# Redesigning a Minibinder against a DUF3108 Domain

The surface covered by this minibinder, on a DUF3108 domain-containing protein from an Acidobacteriota bacterium, combines a hydrophobic helix and its flanking loops with strands bearing aromatic and basic side chains. All structures and binding effects described here are computed, and however reasonable they look, none has been measured.

Target sequence: MHTNMSVLRIHATAVAIALAALAAPAAELNCHGPSNVEDFRYSWRLRGGLSWVAGLVFPTSGVGEMKTTYPKPGEQAPINSQLLITSTDRRTGFYAYESDMDQAGQRTLMTYHAYAWKNKSRNERTVFDYAKRTAFIHKQTPDKQWDRTEPLPPEQLRDVLTAIYYLRQNAAAIKTPIKTNIYSDGKSYPVMLRPVERRSFKMQGASVDALGFEIVDAPGGRKWPGGVRVWLSDDERRIPFRIEIQQSMASLQLELESVESCAFMQASK

Starting binder: MLERIVEFLRKKGNEALAIKAREYYAEIRRENAGASEEKIDELLIVAVARGTMSDPQLFEDFVYYIFLGEGLD

Predicted complex (target, then binder):
């Protein structure tokens, strides 16, 4: 047993104690795949007081995958982020979210969300035109489709995926709450991005410190019914070890199981 | 939450349950003075869900509406 207490001033030979019992893997890093793609794999479950009601209709656990695709050097493509929530066998999709963001990762260019379960499905894609200050919305169900154009709300629109990317990119700079806006379900909501308590996670059997953040409604504005919490590795990779997405009845809690990428974003210091 | 539930029920043509939802809300607030808005909403959702269970399609539609945020467009 190694005891490291300042008042003891131990002169004995240091003994390395195997920590095999504490080295159980929680997430794995598997370097493969395209060099411009991050690929994070998760288990997900519904949590919260009404998750049992949702579970009478919907699945309550499964696997998830978050991919981020970066433009290649010189390419004029957006940064693309996708989050897929599926059944454990990966045969049945449940939720899909997708975002195109500008190359600086500052604002959303396109947002997409969909669900499919049993005999019901819907998808919605919104494309933002900042020059014209319009949002073009296409919604589709199995039986019909529908388009509309709305004026854009004020500046710097971020959907949930762009907001998570923004947190990853800027985690080191966010020491106190920051007011901003989130675009969700056709509306812009004032929100706060703020630090929460740090947590430790395991990757390849070792503890990794993680910075915690939340996105919640801002006081005195239109109330956002959603919420996000995320824990990001405390290194330049900003790997999201845990993502919690609040819904009205329950929250989706995603826990990282593996990273299937060789390259990562370069976060701001 | 109450007004979201009432809107859903009225669009589904169930005025009777929409009226009952307001009664459930009043009773729940009376019986749970000091409870958070979140707790009140949870109790209301359960009460309304129970009221829809005799109609399996309405129950399923209600859970889709509340959980997924599916609009009534």
């Amino acid at each position: 047993m190694h005891t490291n207490m300042s008042v003891l001033r131990i002169h004995a030979t240091a003994v390395a104690i195997a920590l095999a019992a504490l080295a159980a893997p929680a997430a794995e890093l598997n370097c493969h795949g395209p060099s411009n793609v991050e690929d994070f794999r998760y288990s997900w479950r519904l949590r919260g007081g009404l998750s049992w009601v949702a579970g009478l209709v919907f699945p309550t656990s499964g696997v998830g995958e978050m991919k981020t695709t970066y433009p290649k050097p010189g390419e004029q493509a957006p940064i693309n982020s996708q989050l897929l929530i599926t059944s454990t066998d990966r045969r049945t999709g449940f939720y899909a979210y997708e975002s195109d963001m500008d190359q600086a990762g500052q604002r959303t260019l396109m947002t997409y969300h969909a669900y499919a379960w049993k005999n019901k499905s819907r998808n919605e894609r919104t494309v933002f035109d900042y020059a014209k200050r319009t949002a073009f919305i296409h919604k589709q169900t199995p039986d019909k489709q529908w388009d509309r154009t709305e004026p854009l709300p004020p500046e710097q629109l971020r959907d949930v995926l762009t907001a998570i990317y923004y947190l990853r990119q800027n985690a080191a700079a966010i020491k106190t709450p920051i007011k901003t806006n989130i675009y969700s379900d056709g509306k812009s909501y004032p929100v706060m991005l703020r630090p929460v308590e740090r947590r430790s996670f395991k990757m390849q059997g070792a503890s990794v410190d993680a910075l915690g953040f939340e996105i919640v409604d801002a006081p005195g504005g239109r109330k956002w019914p959603g919420g996000v919490r995320v824990w990001l590795s405390d290194d330049e990779r900003r790997i999201p070890f845990r993502i919690e997405i609040q819904q009205s009845m329950a929250s989706l809690q995603l826990e990282l199981e593996s990273v299937e990428s060789c390259a990562f974003m370069q976060a701001s210091k | 939450m109450l007004e979201r539930i009432v809107e859903f029920l009225r669009k589904k043509g169930n005025e009777a349950l929409a009226i009952k939802a307001r009664e459930y809300y009043a009773e729940i607030r009376r019986e749970n003075a000091g409870a958070s808005e979140e707790k009140i909403d949870e109790l209301l959702i359960v009460a309304v869900a129970r009221g829809t269970m005799s109609d399996p399609q309405l129950f399923e539609d209600f859970v889709y509406y509340i959980f997924l945020g599916e609009g009534l467009d």

The binder's third and fourth helices face the target's Leu50 to Phe58, Tyr95, Tyr115 to Lys120, and Met249. Each round makes replacements in the running best and is compared with it.

Round 1. V46A+D61F replaces binder Val46, which rests on target Trp52, and Asp61, which forms a salt bridge with target Lys120. Predicted binding is much weaker. No reliable bound structure emerges, so the loss of nonpolar bulk and of a charge pair are only possible causes.

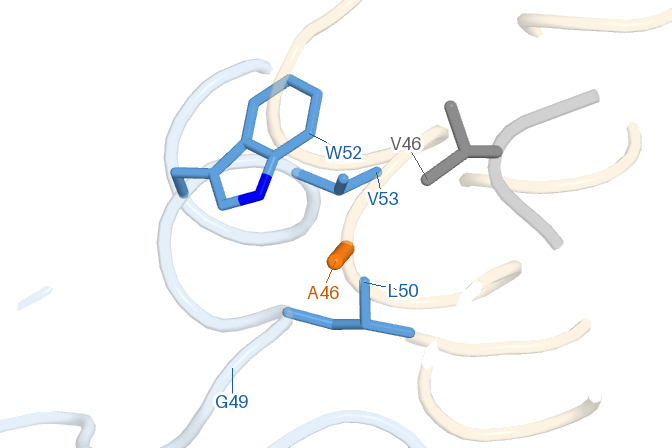
V46A, overlaid on the earlier pose near target Leu50, Trp52 and Val53, with the old side chain gray, the new one orange and target residues blue. In every panel, a dashed line is a polar contact in that particular model; a bond that most other predictions lack is treated as absent in the text.

Round 2. In V46I+L68V, the binder's contact with Trp52 changes again, along with Leu68, which lies against target Phe58, Tyr95 and Tyr115. Computed binding goes down sharply. The pose is uncertain, but a shorter valine may fail to reach the three rings.

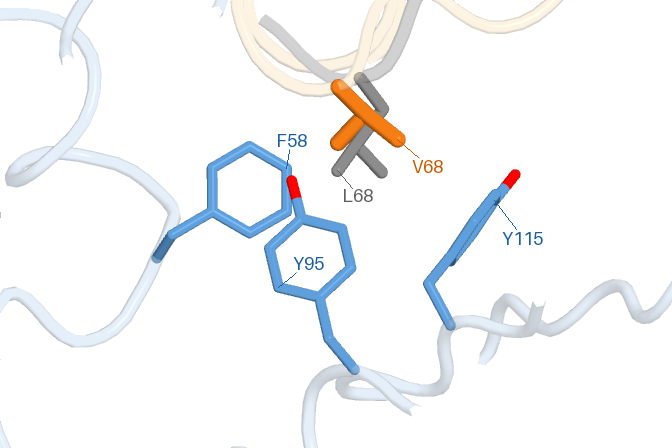
L68V, overlaid on the earlier pose beside target Phe58, Tyr95 and Tyr115.

Round 3. Binder Tyr64 touches target Val57, Phe58, Tyr115 and Lys120 and hydrogen-bonds to the Trp117 backbone, while binder Glu70 hydrogen-bonds to Tyr115. Y64D+E70V is predicted to bind worse. The model cannot place it confidently, though a small, charged aspartate would seem a poor substitute for a well-packed ring.

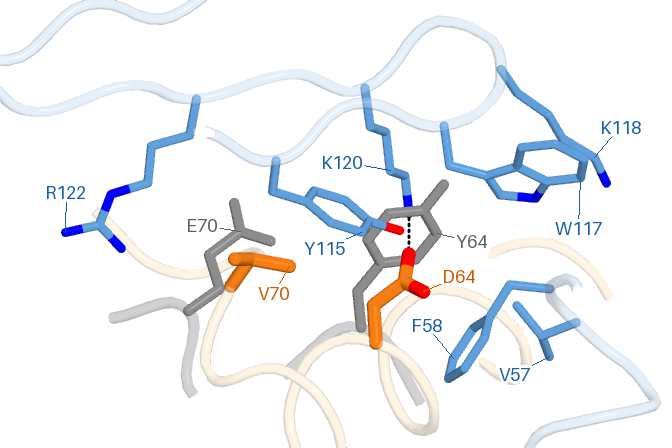
Y64D+E70V near target Phe58, Tyr115, Trp117 and Lys120.

Round 4. L72E alters a residue in the binder's terminal loop that has no steady target contact. Predicted binding is stronger, and this variant becomes the running best. Glu72 makes no steady contact either, so contacts do not explain the gain. Extra negative charge may suit the basic surface nearby.

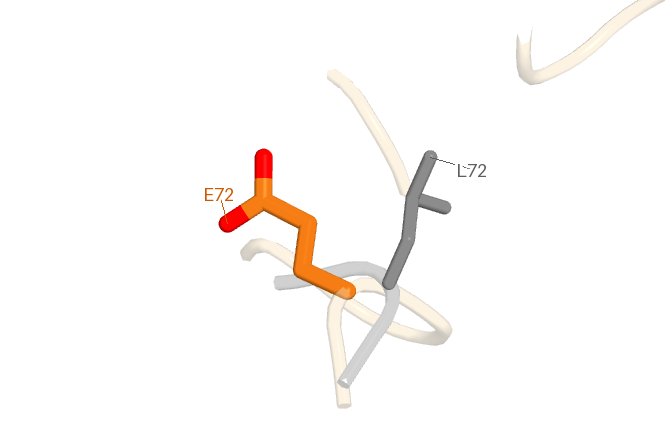
L72E, with no target residue close enough to be drawn.

Round 5. V63S+D73Y replaces binder Val63, packed against target Val57 and Phe58, and Asp73, now paired with target Arg122 and Lys139. The pair is predicted to destabilize the complex greatly. No dependable pose results. A hydroxyl among hydrophobic groups and the removal of an acid could each be costly.

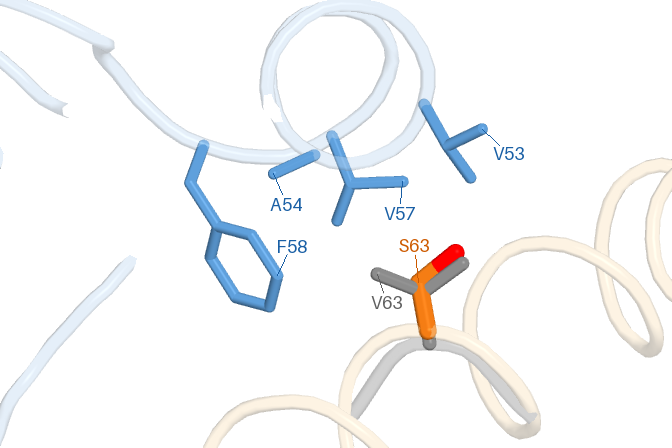
V63S beside target Val53, Ala54, Val57 and Phe58.

Round 6. V46T+R50Y changes the binder's valine on target Trp52 and Arg50, one helical turn along, which has no steady partner. Computed binding goes up, and both replacements are kept. Thr46 only grazes target Leu50 and Trp52, but binder Tyr50 now lies against Trp52, and binder Phe59 gains target Val53. The new aromatic contact is a plausible cause, although neither replacement is tested alone.

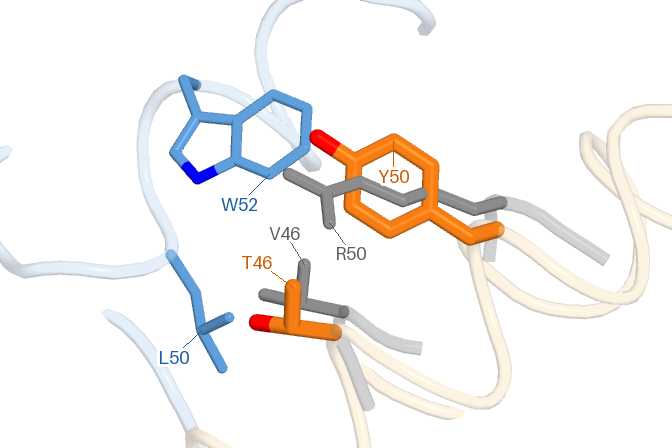
V46T+R50Y beside target Leu50 and Trp52.

Round 7. G51E adds a side chain at a position in the binder's third helix that has no lasting target contact. Predicted binding is essentially unchanged, and the running best stands. Glu51 finds no partner, and a new contact between binder Met53 and target Trp52 brings no evident benefit.

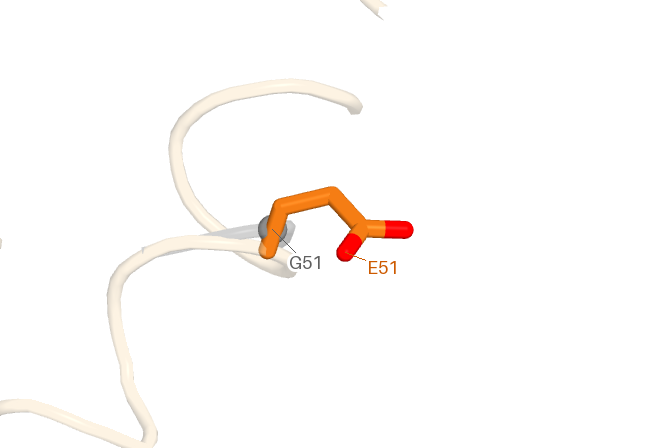
G51E, with no target residue within drawing range.

Round 8. Y64F+F67L removes the hydroxyl of binder Tyr64, which bonds to the target's Trp117 backbone, and the ring of Phe67, which touches target Ala54 and Ala250. The variant is predicted to bind far worse. Phe64 keeps most of its packing but loses the hydrogen bond. Leu67 meets target Leu50, Val53, Ala54 and Met249, while binder Tyr50 leaves Trp52 and Ile66 leaves Met249. The interface appears to shift unfavorably.

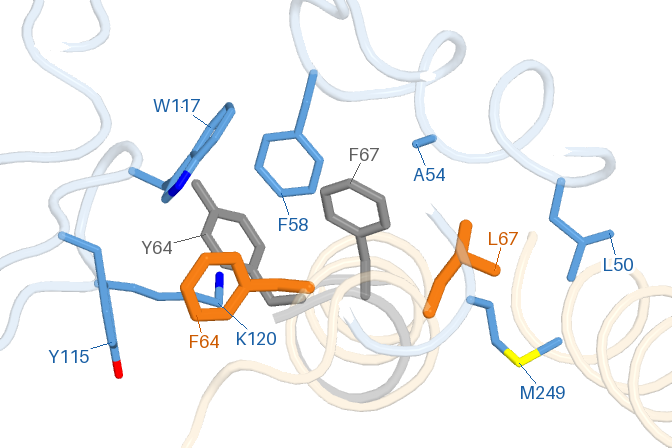
Y64F+F67L, with the old binder overlaid on the new pose, near target Ala54, Phe58, Trp117 and Met249.

Round 9. Binder Glu38 forms a salt bridge with target Lys223, and Leu68 sits against the target's three aromatic rings. With E38D+L68I, predicted binding is far weaker. Asp38 scarcely reaches Lys223. Ile68 keeps the same neighbors, but binder Glu70 loses its packing on Tyr115 and Lys120. The shorter acid or the altered branching could be responsible.

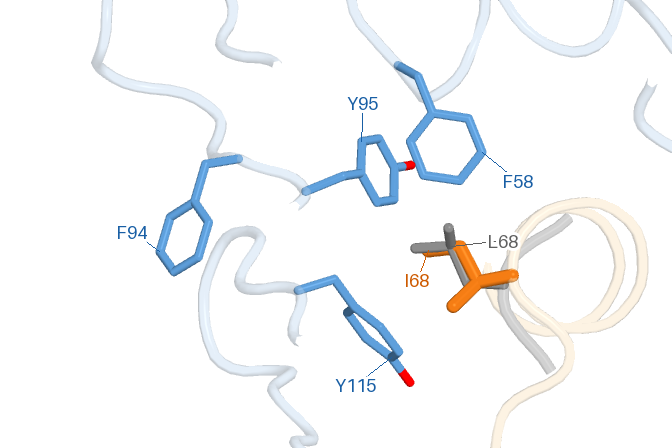
L68I beside target Phe58, Phe94, Tyr95 and Tyr115.

Round 10. E38Q+Y64V neutralizes the binder's partner for Lys223 and replaces the ring that spans target Val57 to Lys120. Computed binding goes down steeply. Gln38 has no steady contact, and Val64 retains only Phe58 and Lys120. Both the lost salt bridge and the reduced packing may contribute.

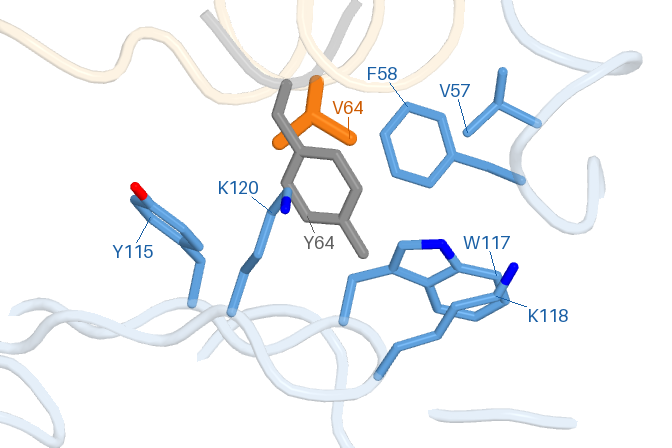
Y64V near target Val57, Phe58, Tyr115, Trp117 and Lys120.

Round 11. F59L+Y64F replaces binder Phe59, which touches target Val53 and Leu56, and Tyr64, with its broad packing and backbone hydrogen bond. The combination is predicted to stabilize the complex and becomes the running best. Leu59 keeps Leu56, Phe64 packs against Val57, Phe58, Tyr115, Trp117 and Lys120, and binder Thr46 settles onto Trp52. The gain cannot be assigned to either replacement, but the hydroxyl appears dispensable, which makes F67L the likelier source of the loss in round 8.

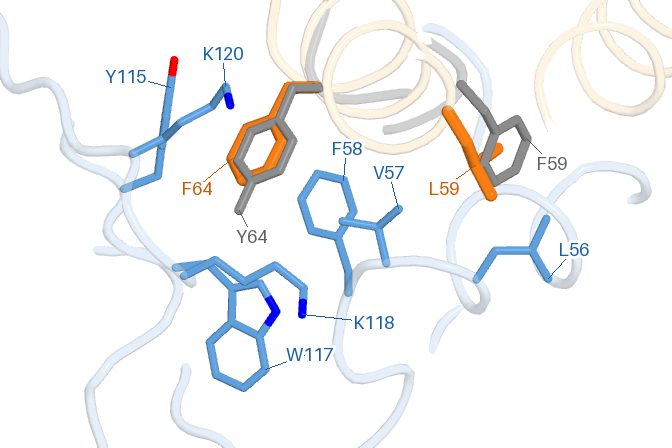
F59L+Y64F near target Leu56, Val57, Phe58, Tyr115 and Trp117.

Round 12. Binder Ile66 packs against target Met249 and hydrogen-bonds through its backbone to Ser248, while Glu70 bonds to Tyr115 and touches Lys120. I66A+E70M is predicted to bind much worse. Ala66 keeps both contacts with a smaller side chain, Met70 touches Tyr115 without a hydrogen bond, and binder Phe67 loses target Leu50 and Val53. Looser packing and the missing polar bond are both reasonable explanations.

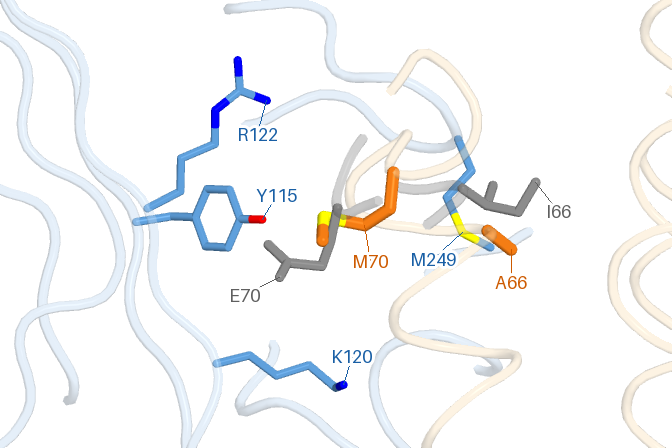
I66A+E70M near target Tyr115, Lys120, Arg122 and Met249.

Round 13. V63W alone enlarges the binder residue that fits against target Ala54, Val57 and Phe58. It is predicted to destabilize the complex severely. The model finds no trustworthy pose, probably because an indole ring is too large for a space that accommodates valine.

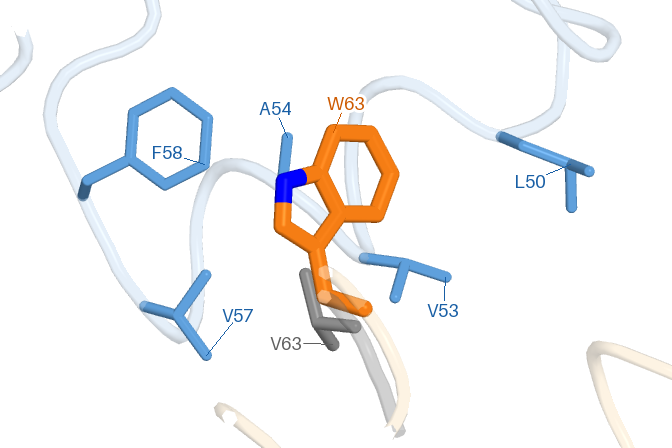
V63W beside target Leu50, Val53, Ala54, Val57 and Phe58.

Round 14. E42K reverses the charge of a binder residue lying against target Gly49 and Leu50. Predicted binding is much weaker. Lys42 keeps only Leu50, a small change for so large an effect. Positive charge may be unfavorable here, but the contacts do not establish this.

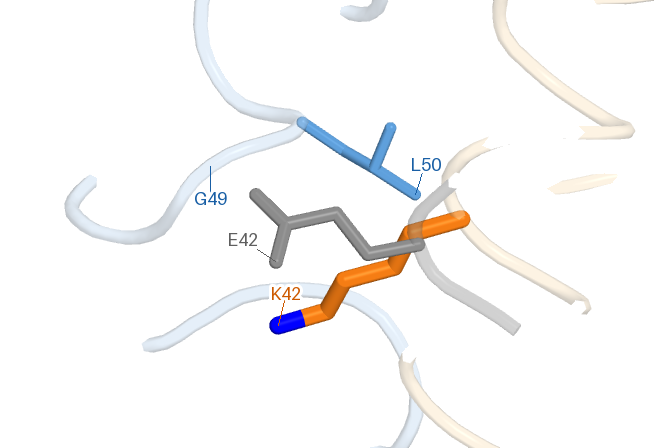
E42K beside target Gly49 and Leu50.

Round 15. Y50L+V63M replaces the binder's ring on target Trp52 and its valine against Ala54, Val57 and Phe58. Computed binding goes down by a wide margin. Binder Leu50 hardly touches Trp52, and Met63 exchanges Ala54 for Val53, which binder Phe67 loses. Reduced aromatic packing and crowding by the longer methionine may both matter.

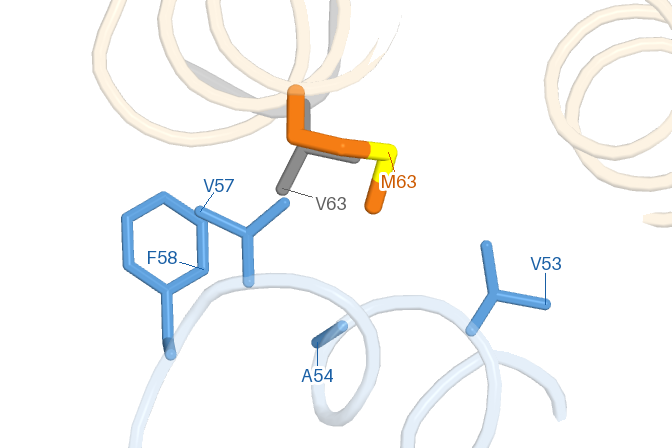
V63M beside target Val53, Ala54, Val57 and Phe58.

Round 16. T46V+F67V restores the binder's original valine beside target Trp52 and shrinks Phe67, which now touches target Leu50, Val53, Ala54, Phe58, Met249 and Ala250. This variant is predicted to bind far worse. Val46 still meets Trp52, but Val67 makes only a backbone hydrogen bond with Met249, and binder Tyr50 leaves Trp52. As in round 8, losing the ring at position 67 seems the likelier cause.

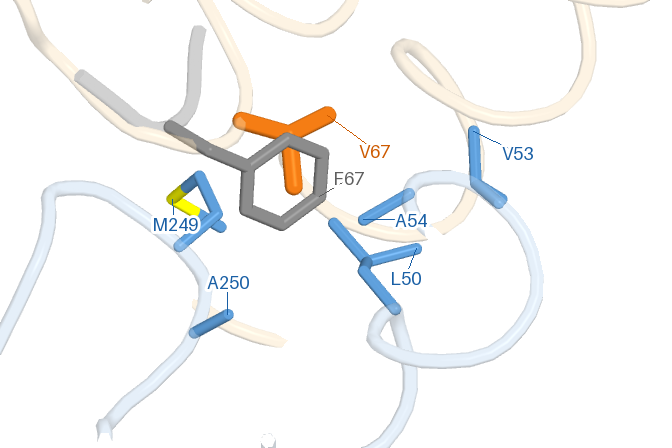
F67V, with the old binder overlaid on the new pose, near target Leu50, Val53, Ala54, Met249 and Ala250.

The best design overall comes from round 11 and carries V46T+R50Y+F59L+Y64F+L72E. Its interface is modelled with confidence, and its predicted binding is much stronger than that of the starting binder.

Final binder: MLERIVEFLRKKGNEALAIKAREYYAEIRRENAGASEEKIDELLITAVAYGTMSDPQLLEDFVFYIFLGEGED

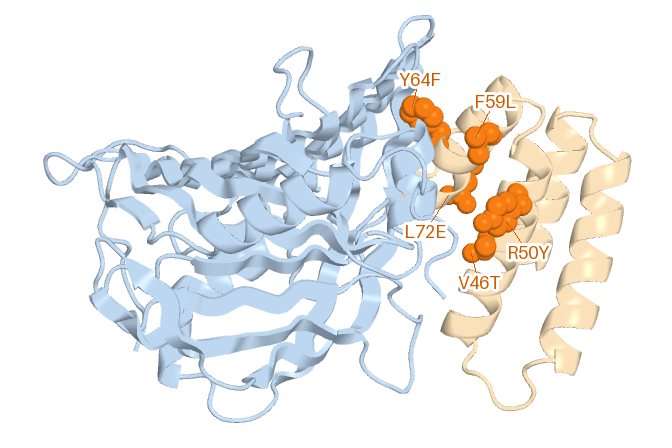
The final complex, with the target pale blue, the binder pale orange and the side chains that differ from the start as orange spheres.

For this target, the predictions favor a closely fitted hydrophobic core on the binder's fourth helix. Position 67 suits a phenylalanine that bridges the target's helix and Met249, and position 64 an aromatic ring, with no apparent need for a hydroxyl. Position 63 suits a compact valine. Leu59 covers target Leu56, Ile66 meets Met249, and Leu68 reaches Phe58, Tyr95 and Tyr115. On the third helix, the favored design places Ile45 against target Leu50 and Met249, and sets Thr46, Tyr50 and Met53 around target Trp52.

At the edges, the predictions favor acidic binder residues: Glu42 by target Gly49, Glu60 and Asp61 by Lys120, Glu70 by Tyr115, Asp73 by Lys139, and Glu72 without a direct partner. The clearest things to avoid are tryptophan at 63 and lysine at 42, each tested alone. Smaller side chains at 64, 66 and 67, beta-branched ones at 68, and changes to Glu38 also appear unfavorable, though that evidence comes only from paired replacements.